User: The target is a cupin domain-containing protein from Nocardioides: MTTTDLNGDLTWIEHTVSGSDKPTRMVMLHASAERNTRTVLVEFPPSWTRDAVGHQPSGEEMVILAGSLSISGHTAPAGSYLLVEPRATRSATSVEDGTRALVWFSGPGGGWTDGSAEDAGAITTGPVEVGLSRAPSDRMPGSVSVHIDLAEQTFPTDVDVLWTDHGRWAHVASGDVVPGLTGTAVVRHWG

The starting minibinder is: KNSVLSIKEVLKLIEKNGEEDDFLFDTLSKLINILKPKDEEDKKEKEEAEEVVRRIREKRKKKQ

Advisor: All structures here, and all verdicts on whether a swap helps, hurts or preserves binding, are computed rather than measured.

User: Is the mutant with V4A, E9H, V10T and D22L an upgrade over the starting design?

Advisor: No, it's predicted to be a large downgrade. In binder helix 1, Glu9 hydrogen-bonds to the backbone of target Ala33, whereas His9 finds no lasting partner. The other swaps alter residues that only graze the target. Binder Lys16 also loses contact with target Glu34 and Asn36, although binder Asp26 gains a hydrogen bond to target His15. A looser hold around the target's Ala33 loop may be the cause, but no single swap can be blamed. The starting design remains the parent.

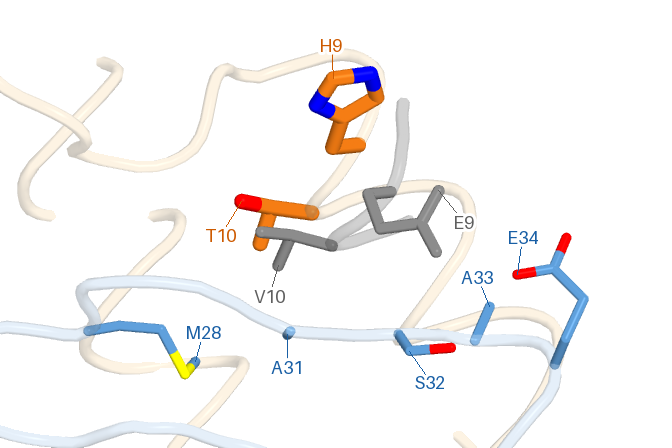
E9H and V10T, with old side chains in gray, new ones in orange, and target Met28, Ala31, Ser32, Ala33 and Glu34 in blue. Here and below, any dashes link polar atoms that lie close in one sampled model; the text follows the consensus of the predictions, so the two can differ.

User: Is binding impaired by F23L, in helix 2?

Advisor: Yes, predicted binding is severely impaired. Binder Phe23 lies against target Ile13, His15, Met26, Met28 and Val40, a largely hydrophobic patch of strands. With leucine, the binder cannot be placed reliably. Leucine is also hydrophobic, so the patch probably needs the ring's size and flat shape.

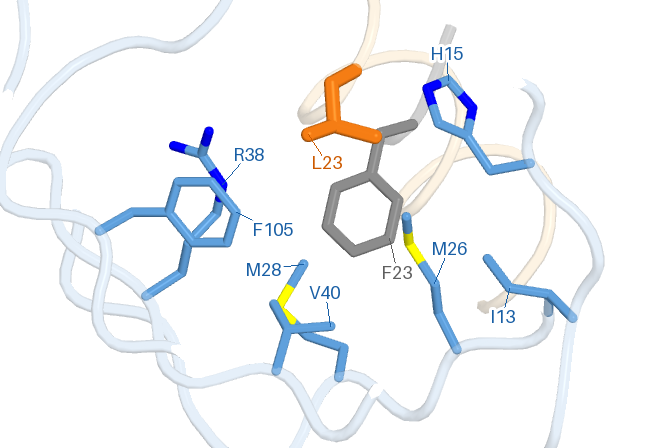
F23L among target Ile13, His15, Met26, Met28 and Val40.

User: Categorise E9W, K16G, D26L and K30L together: affinity-enhancing, affinity-reducing or affinity-neutral.

Advisor: Strongly affinity-reducing in the prediction, with no trustworthy bound arrangement. In the parent, Glu9 and Lys16 of helix 1 hydrogen-bond to the backbone of the target's Ala33 loop. In helix 2, Lys30 rests on target Thr11 and Ile13, while Asp26 makes only glancing contact. Losing the polar bonds could matter, and glycine can destabilise a helix, but these effects can't be separated.

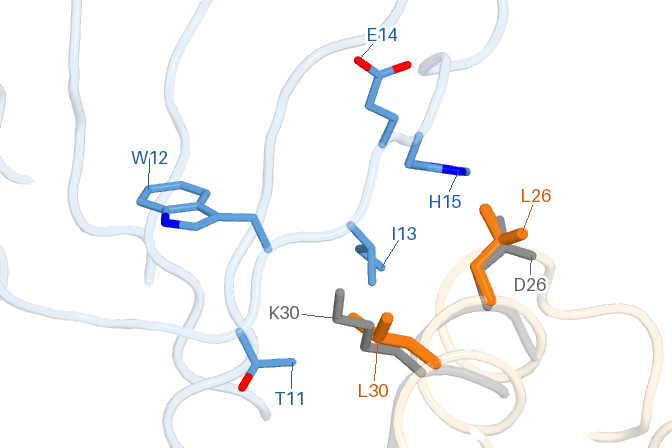
K30L and D26L beside target Thr11, Trp12, Ile13, Glu14 and His15.

User: Does L5K confer improved recognition of the target?

Advisor: No, predicted recognition worsens sharply. Leu5, in the binder's opening loop, nestles against target Met28, His30 and Ala31, and the lysine mutant has no dependable docking position. Burying a charge beside the methionine is probably costly.

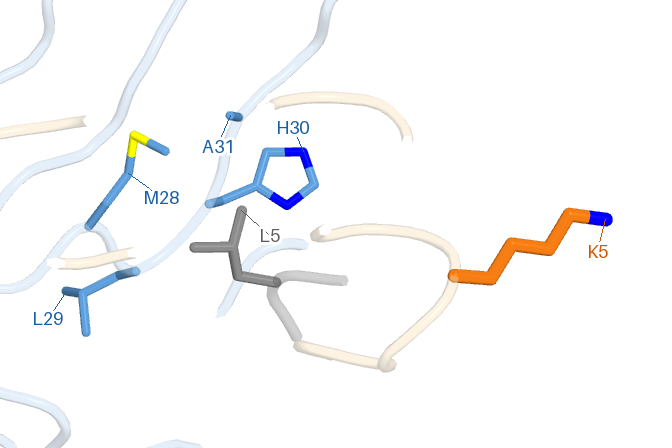
L5K overlaid on the parent's pose, with target Met28, Leu29, His30 and Ala31.

User: Is K30R an upgrade over the parent?

Advisor: No, it's a sideways move for predicted binding. Arginine keeps this helix 2 position against target Thr11 and Ile13 and adds a hydrogen bond to the backbone of target Trp12. Both side chains are long and positive, and the extra bond may merely replace one to water. Lys30 stays.

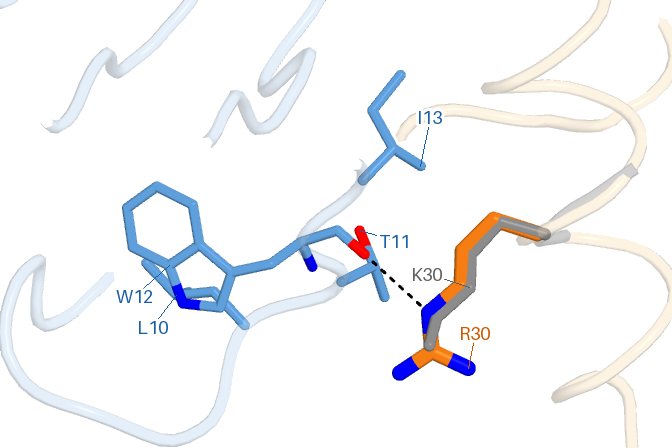
K30R beside target Leu10, Thr11, Trp12 and Ile13.

User: Is binding impaired by N17M, in helix 1?

Advisor: Not at all; predicted binding is enhanced. Binder Asn17 hydrogen-bonds to target Asn36 and touches Pro108, while Met17 lies against target Ala33 and Asn36. The binder also shifts, and its Asn2 forms backbone-to-backbone hydrogen bonds with target Asp9 and Thr11. In exchange, binder Glu9 and Lys16 lose their hydrogen bonds to target Ala33, and binder Lys12 loses its packing there. The gain may owe as much to the new backbone pairing as to methionine's own contacts. This mutant becomes the parent.

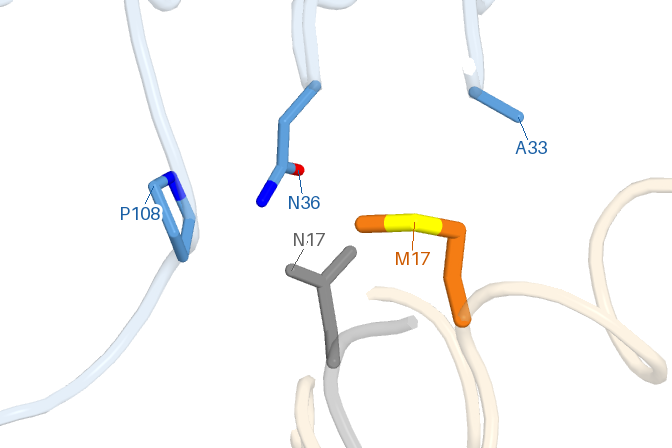
N17M near target Ala33, Asn36 and Pro108.

User: How would you categorise the effect of L24M on affinity?

Advisor: It's computed to be affinity-enhancing. Leu24, in binder helix 2, has no persistent target contact in the shifted parent, whereas Met24 reaches target Met28. A longer, unbranched side chain plausibly spans the gap better. The gain comes despite lost contacts between binder Lys12 and target Glu34, binder Leu13 and target Ala33, and binder Leu28 and target Met28. L24M is carried forward.

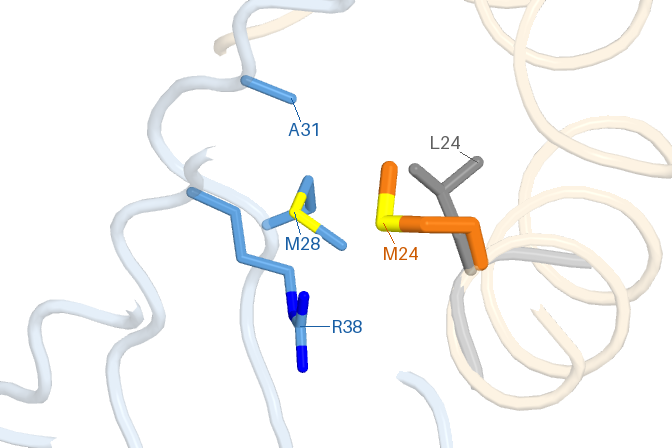
L24M near target Met28, Ala31 and Arg38.

User: Do K1S, N2V, V4P and I34K together confer improved recognition?

Advisor: Yes, modelled recognition improves. In the binder's opening loop, Ser1 keeps the contact with target Asp9, adds one with Leu10 and hydrogen-bonds to Thr11. Val2 retains the backbone bonds to target Asp9 and Thr11, and Pro4 sits on target Leu29 as valine does. In helix 2, Lys34 still touches target Thr11 and adds a hydrogen bond to the Trp12 backbone. Binder Asp21 loses its packing against target Pro108.

Valine favors extended backbones and proline limits flexibility, so the loop may be better prepared for pairing, but no swap is isolated here. All four enter the parent.

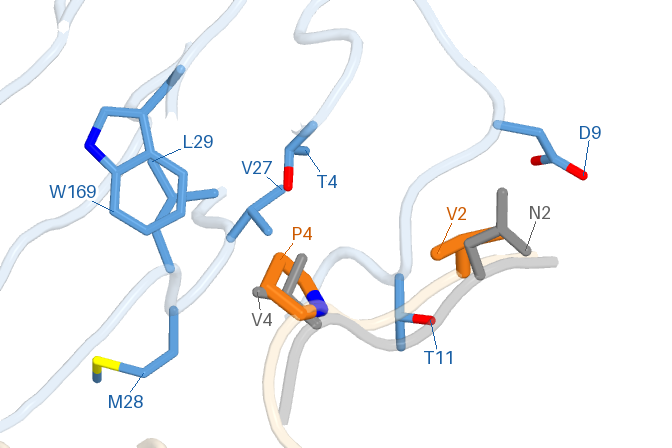
V4P and N2V with target Thr4, Asp9, Thr11, Val27, Met28, Leu29 and Trp169.

User: Is L13W, in helix 1, an upgrade?

Advisor: No, it's a predicted downgrade. Binder Leu13 touches target Ala31, and tryptophan extends across Ser32 and Ala33 too. Binder Asp21 gains a salt bridge to target Arg38, and binder Thr27 and Leu31 reach target Met28. These added contacts don't explain the decline, and they show that touching more of the target need not help. Leu13 stays.

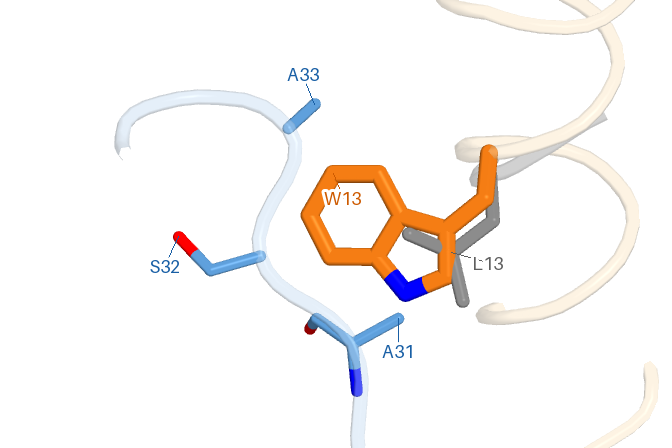
L13W beside target Ala31, Ser32 and Ala33.

User: Is binding impaired by combining L5Q, D21I, D26E and K30N?

Advisor: Yes, it's predicted to be badly impaired, and the binder's placement becomes uncertain. In the parent, Leu5 covers target Met28, Asp21 hydrogen-bonds to the backbone of target Gly109, and Asp26 bonds to target His15. Lys30 lies along target Ile13 and bonds to the Glu14 backbone. Making binder position 5 polar echoes L5K, though any of the swaps could contribute.

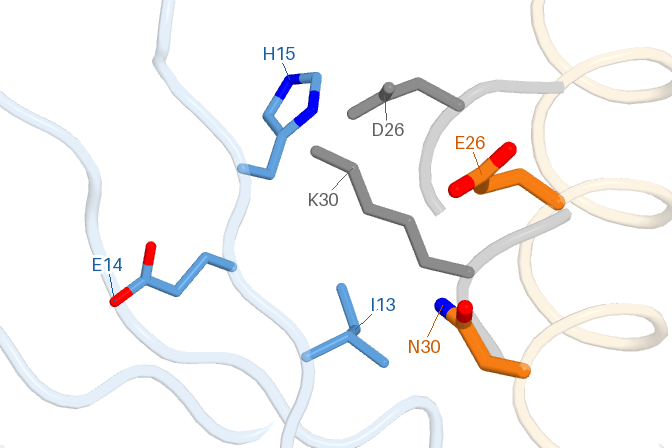
K30N and D26E overlaid on the parent's pose, with target Ile13, Glu14 and His15.

User: Categorise the mutant with I14L, T27V, E51K and K63E.

Advisor: Affinity-neutral, by prediction. In binder helix 2, Val27 keeps threonine's contacts with target Ile13 and His15 and adds Met28, as suits a similarly shaped but nonpolar side chain. Binder Asp21 and Met24 also pick up target Arg38. Position 14 in helix 1 and positions 51 and 63 in helix 3 make no sustained target contact before or after. The extra contacts bring no evident benefit, and the parent is unchanged.

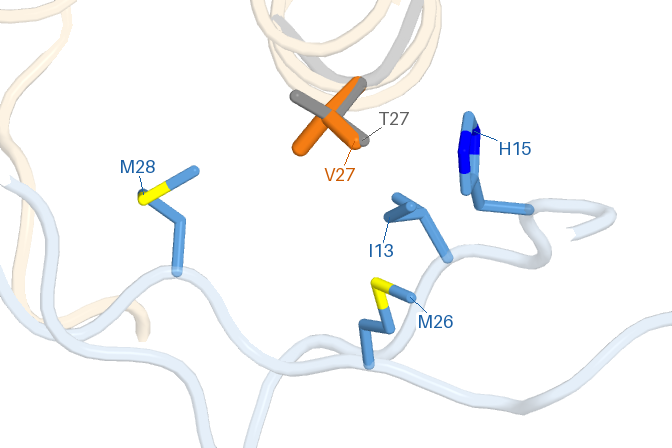
T27V near target Ile13, His15, Met26 and Met28.

User: Does K34N confer improved recognition?

Advisor: No; predicted recognition is essentially unaffected. Binder Asn34 keeps the hydrogen bond to the backbone of target Trp12 but gives up the packing against Thr11. Lysine's length and charge seem dispensable here, though the parent retains it.

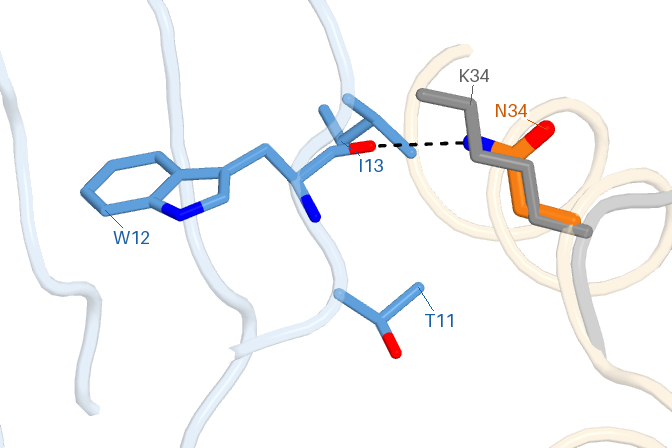
K34N beside target Thr11, Trp12 and Ile13.

User: Is D21E an upgrade over the parent?

Advisor: No, it's computed as a sideways move. From the loop before binder helix 2, either acid hydrogen-bonds to the backbone of target Gly109, and the longer glutamate also leans on Pro108. The loop apparently accommodates both lengths. Asp21 stays.

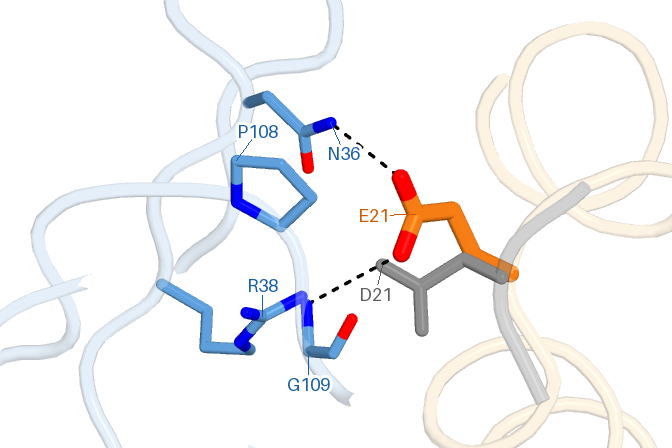
D21E near target Asn36, Arg38, Pro108 and Gly109.

User: Is binding impaired by K34A?

Advisor: No, it's expected to be preserved. Alanine only brushes target Thr11 and loses the bond to Trp12. Elsewhere, binder Met24 gains contact with target Arg38, and binder Phe23 loses target Val40. Together with K34N, this suggests that neither the packing nor the hydrogen bond at binder position 34 contributes much. The swap isn't kept.

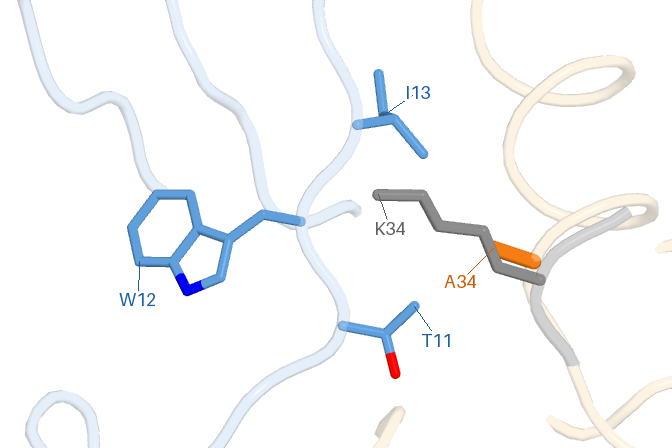
K34A beside target Thr11, Trp12 and Ile13.

User: Which category fits S1E?

Advisor: Its predicted effect is affinity-neutral. Binder Ser1 touches target Asp9 and Leu10 and hydrogen-bonds to Thr11. Glu1 instead rests on Thr11 and bonds to Asp9 through its own backbone. The chain end is probably free enough to trade one set of contacts for another. Ser1 stays.

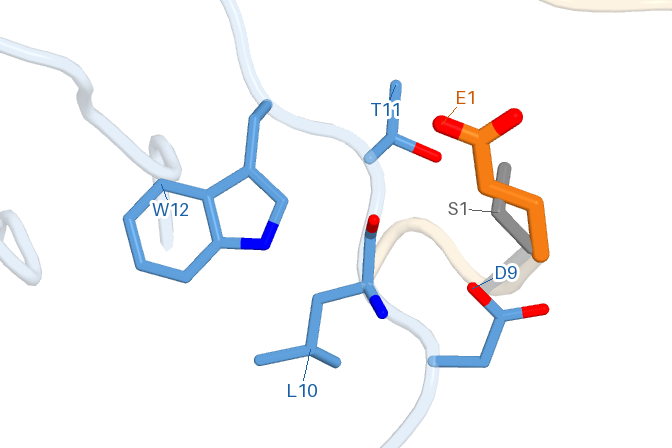
S1E near target Asp9, Leu10, Thr11 and Trp12.

User: Which design is best overall?

Advisor: The one carrying K1S, N2V, V4P, N17M, L24M and I34K. It is predicted to bind far better than the start, and its interface is modelled with confidence.

Its sequence is: SVSPLSIKEVLKLIEKMGEEDDFMFDTLSKLINKLKPKDEEDKKEKEEAEEVVRRIREKRKKKQ

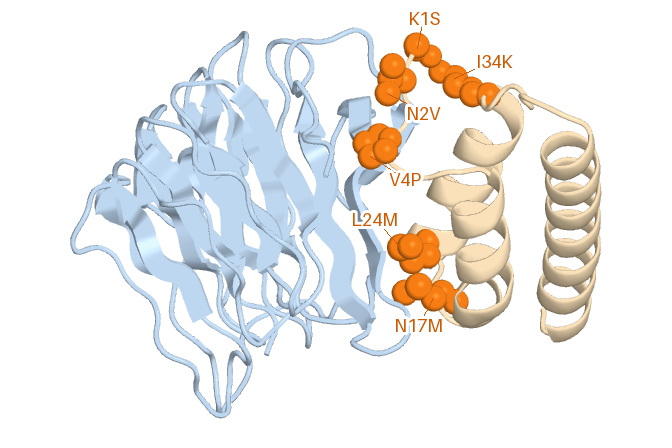
The whole final complex, with the target in pale blue, the binder in pale orange and side chains that differ from the start as orange spheres.

User: What does this target want from a binder?

Advisor: The predictions favor hydrophobic cover for the strands around target Met28: an aromatic ring at binder position 23, leucine at 5 and a flexible methionine at 24. They also favor methionine at binder position 17, against target Ala33 and Asn36, and an opening loop whose backbone pairs with target Asp9 and Thr11. Binder Val2 and Pro4 fit that loop, though their support comes only from a group of swaps.

Around this core, binder Lys16, Asp21, Asp26 and Lys30 make polar contacts with target Glu34, Gly109, His15 and Glu14, respectively. Their individual importance is unresolved, but K30R and D21E, which keep the charge, are tolerated. Binder positions 1 and 34 accept quite different side chains.

The predictions argue against shrinking binder Phe23 to leucine, putting a charge like lysine's at position 5, enlarging Leu13 to tryptophan, or replacing several of the surrounding polar residues at once.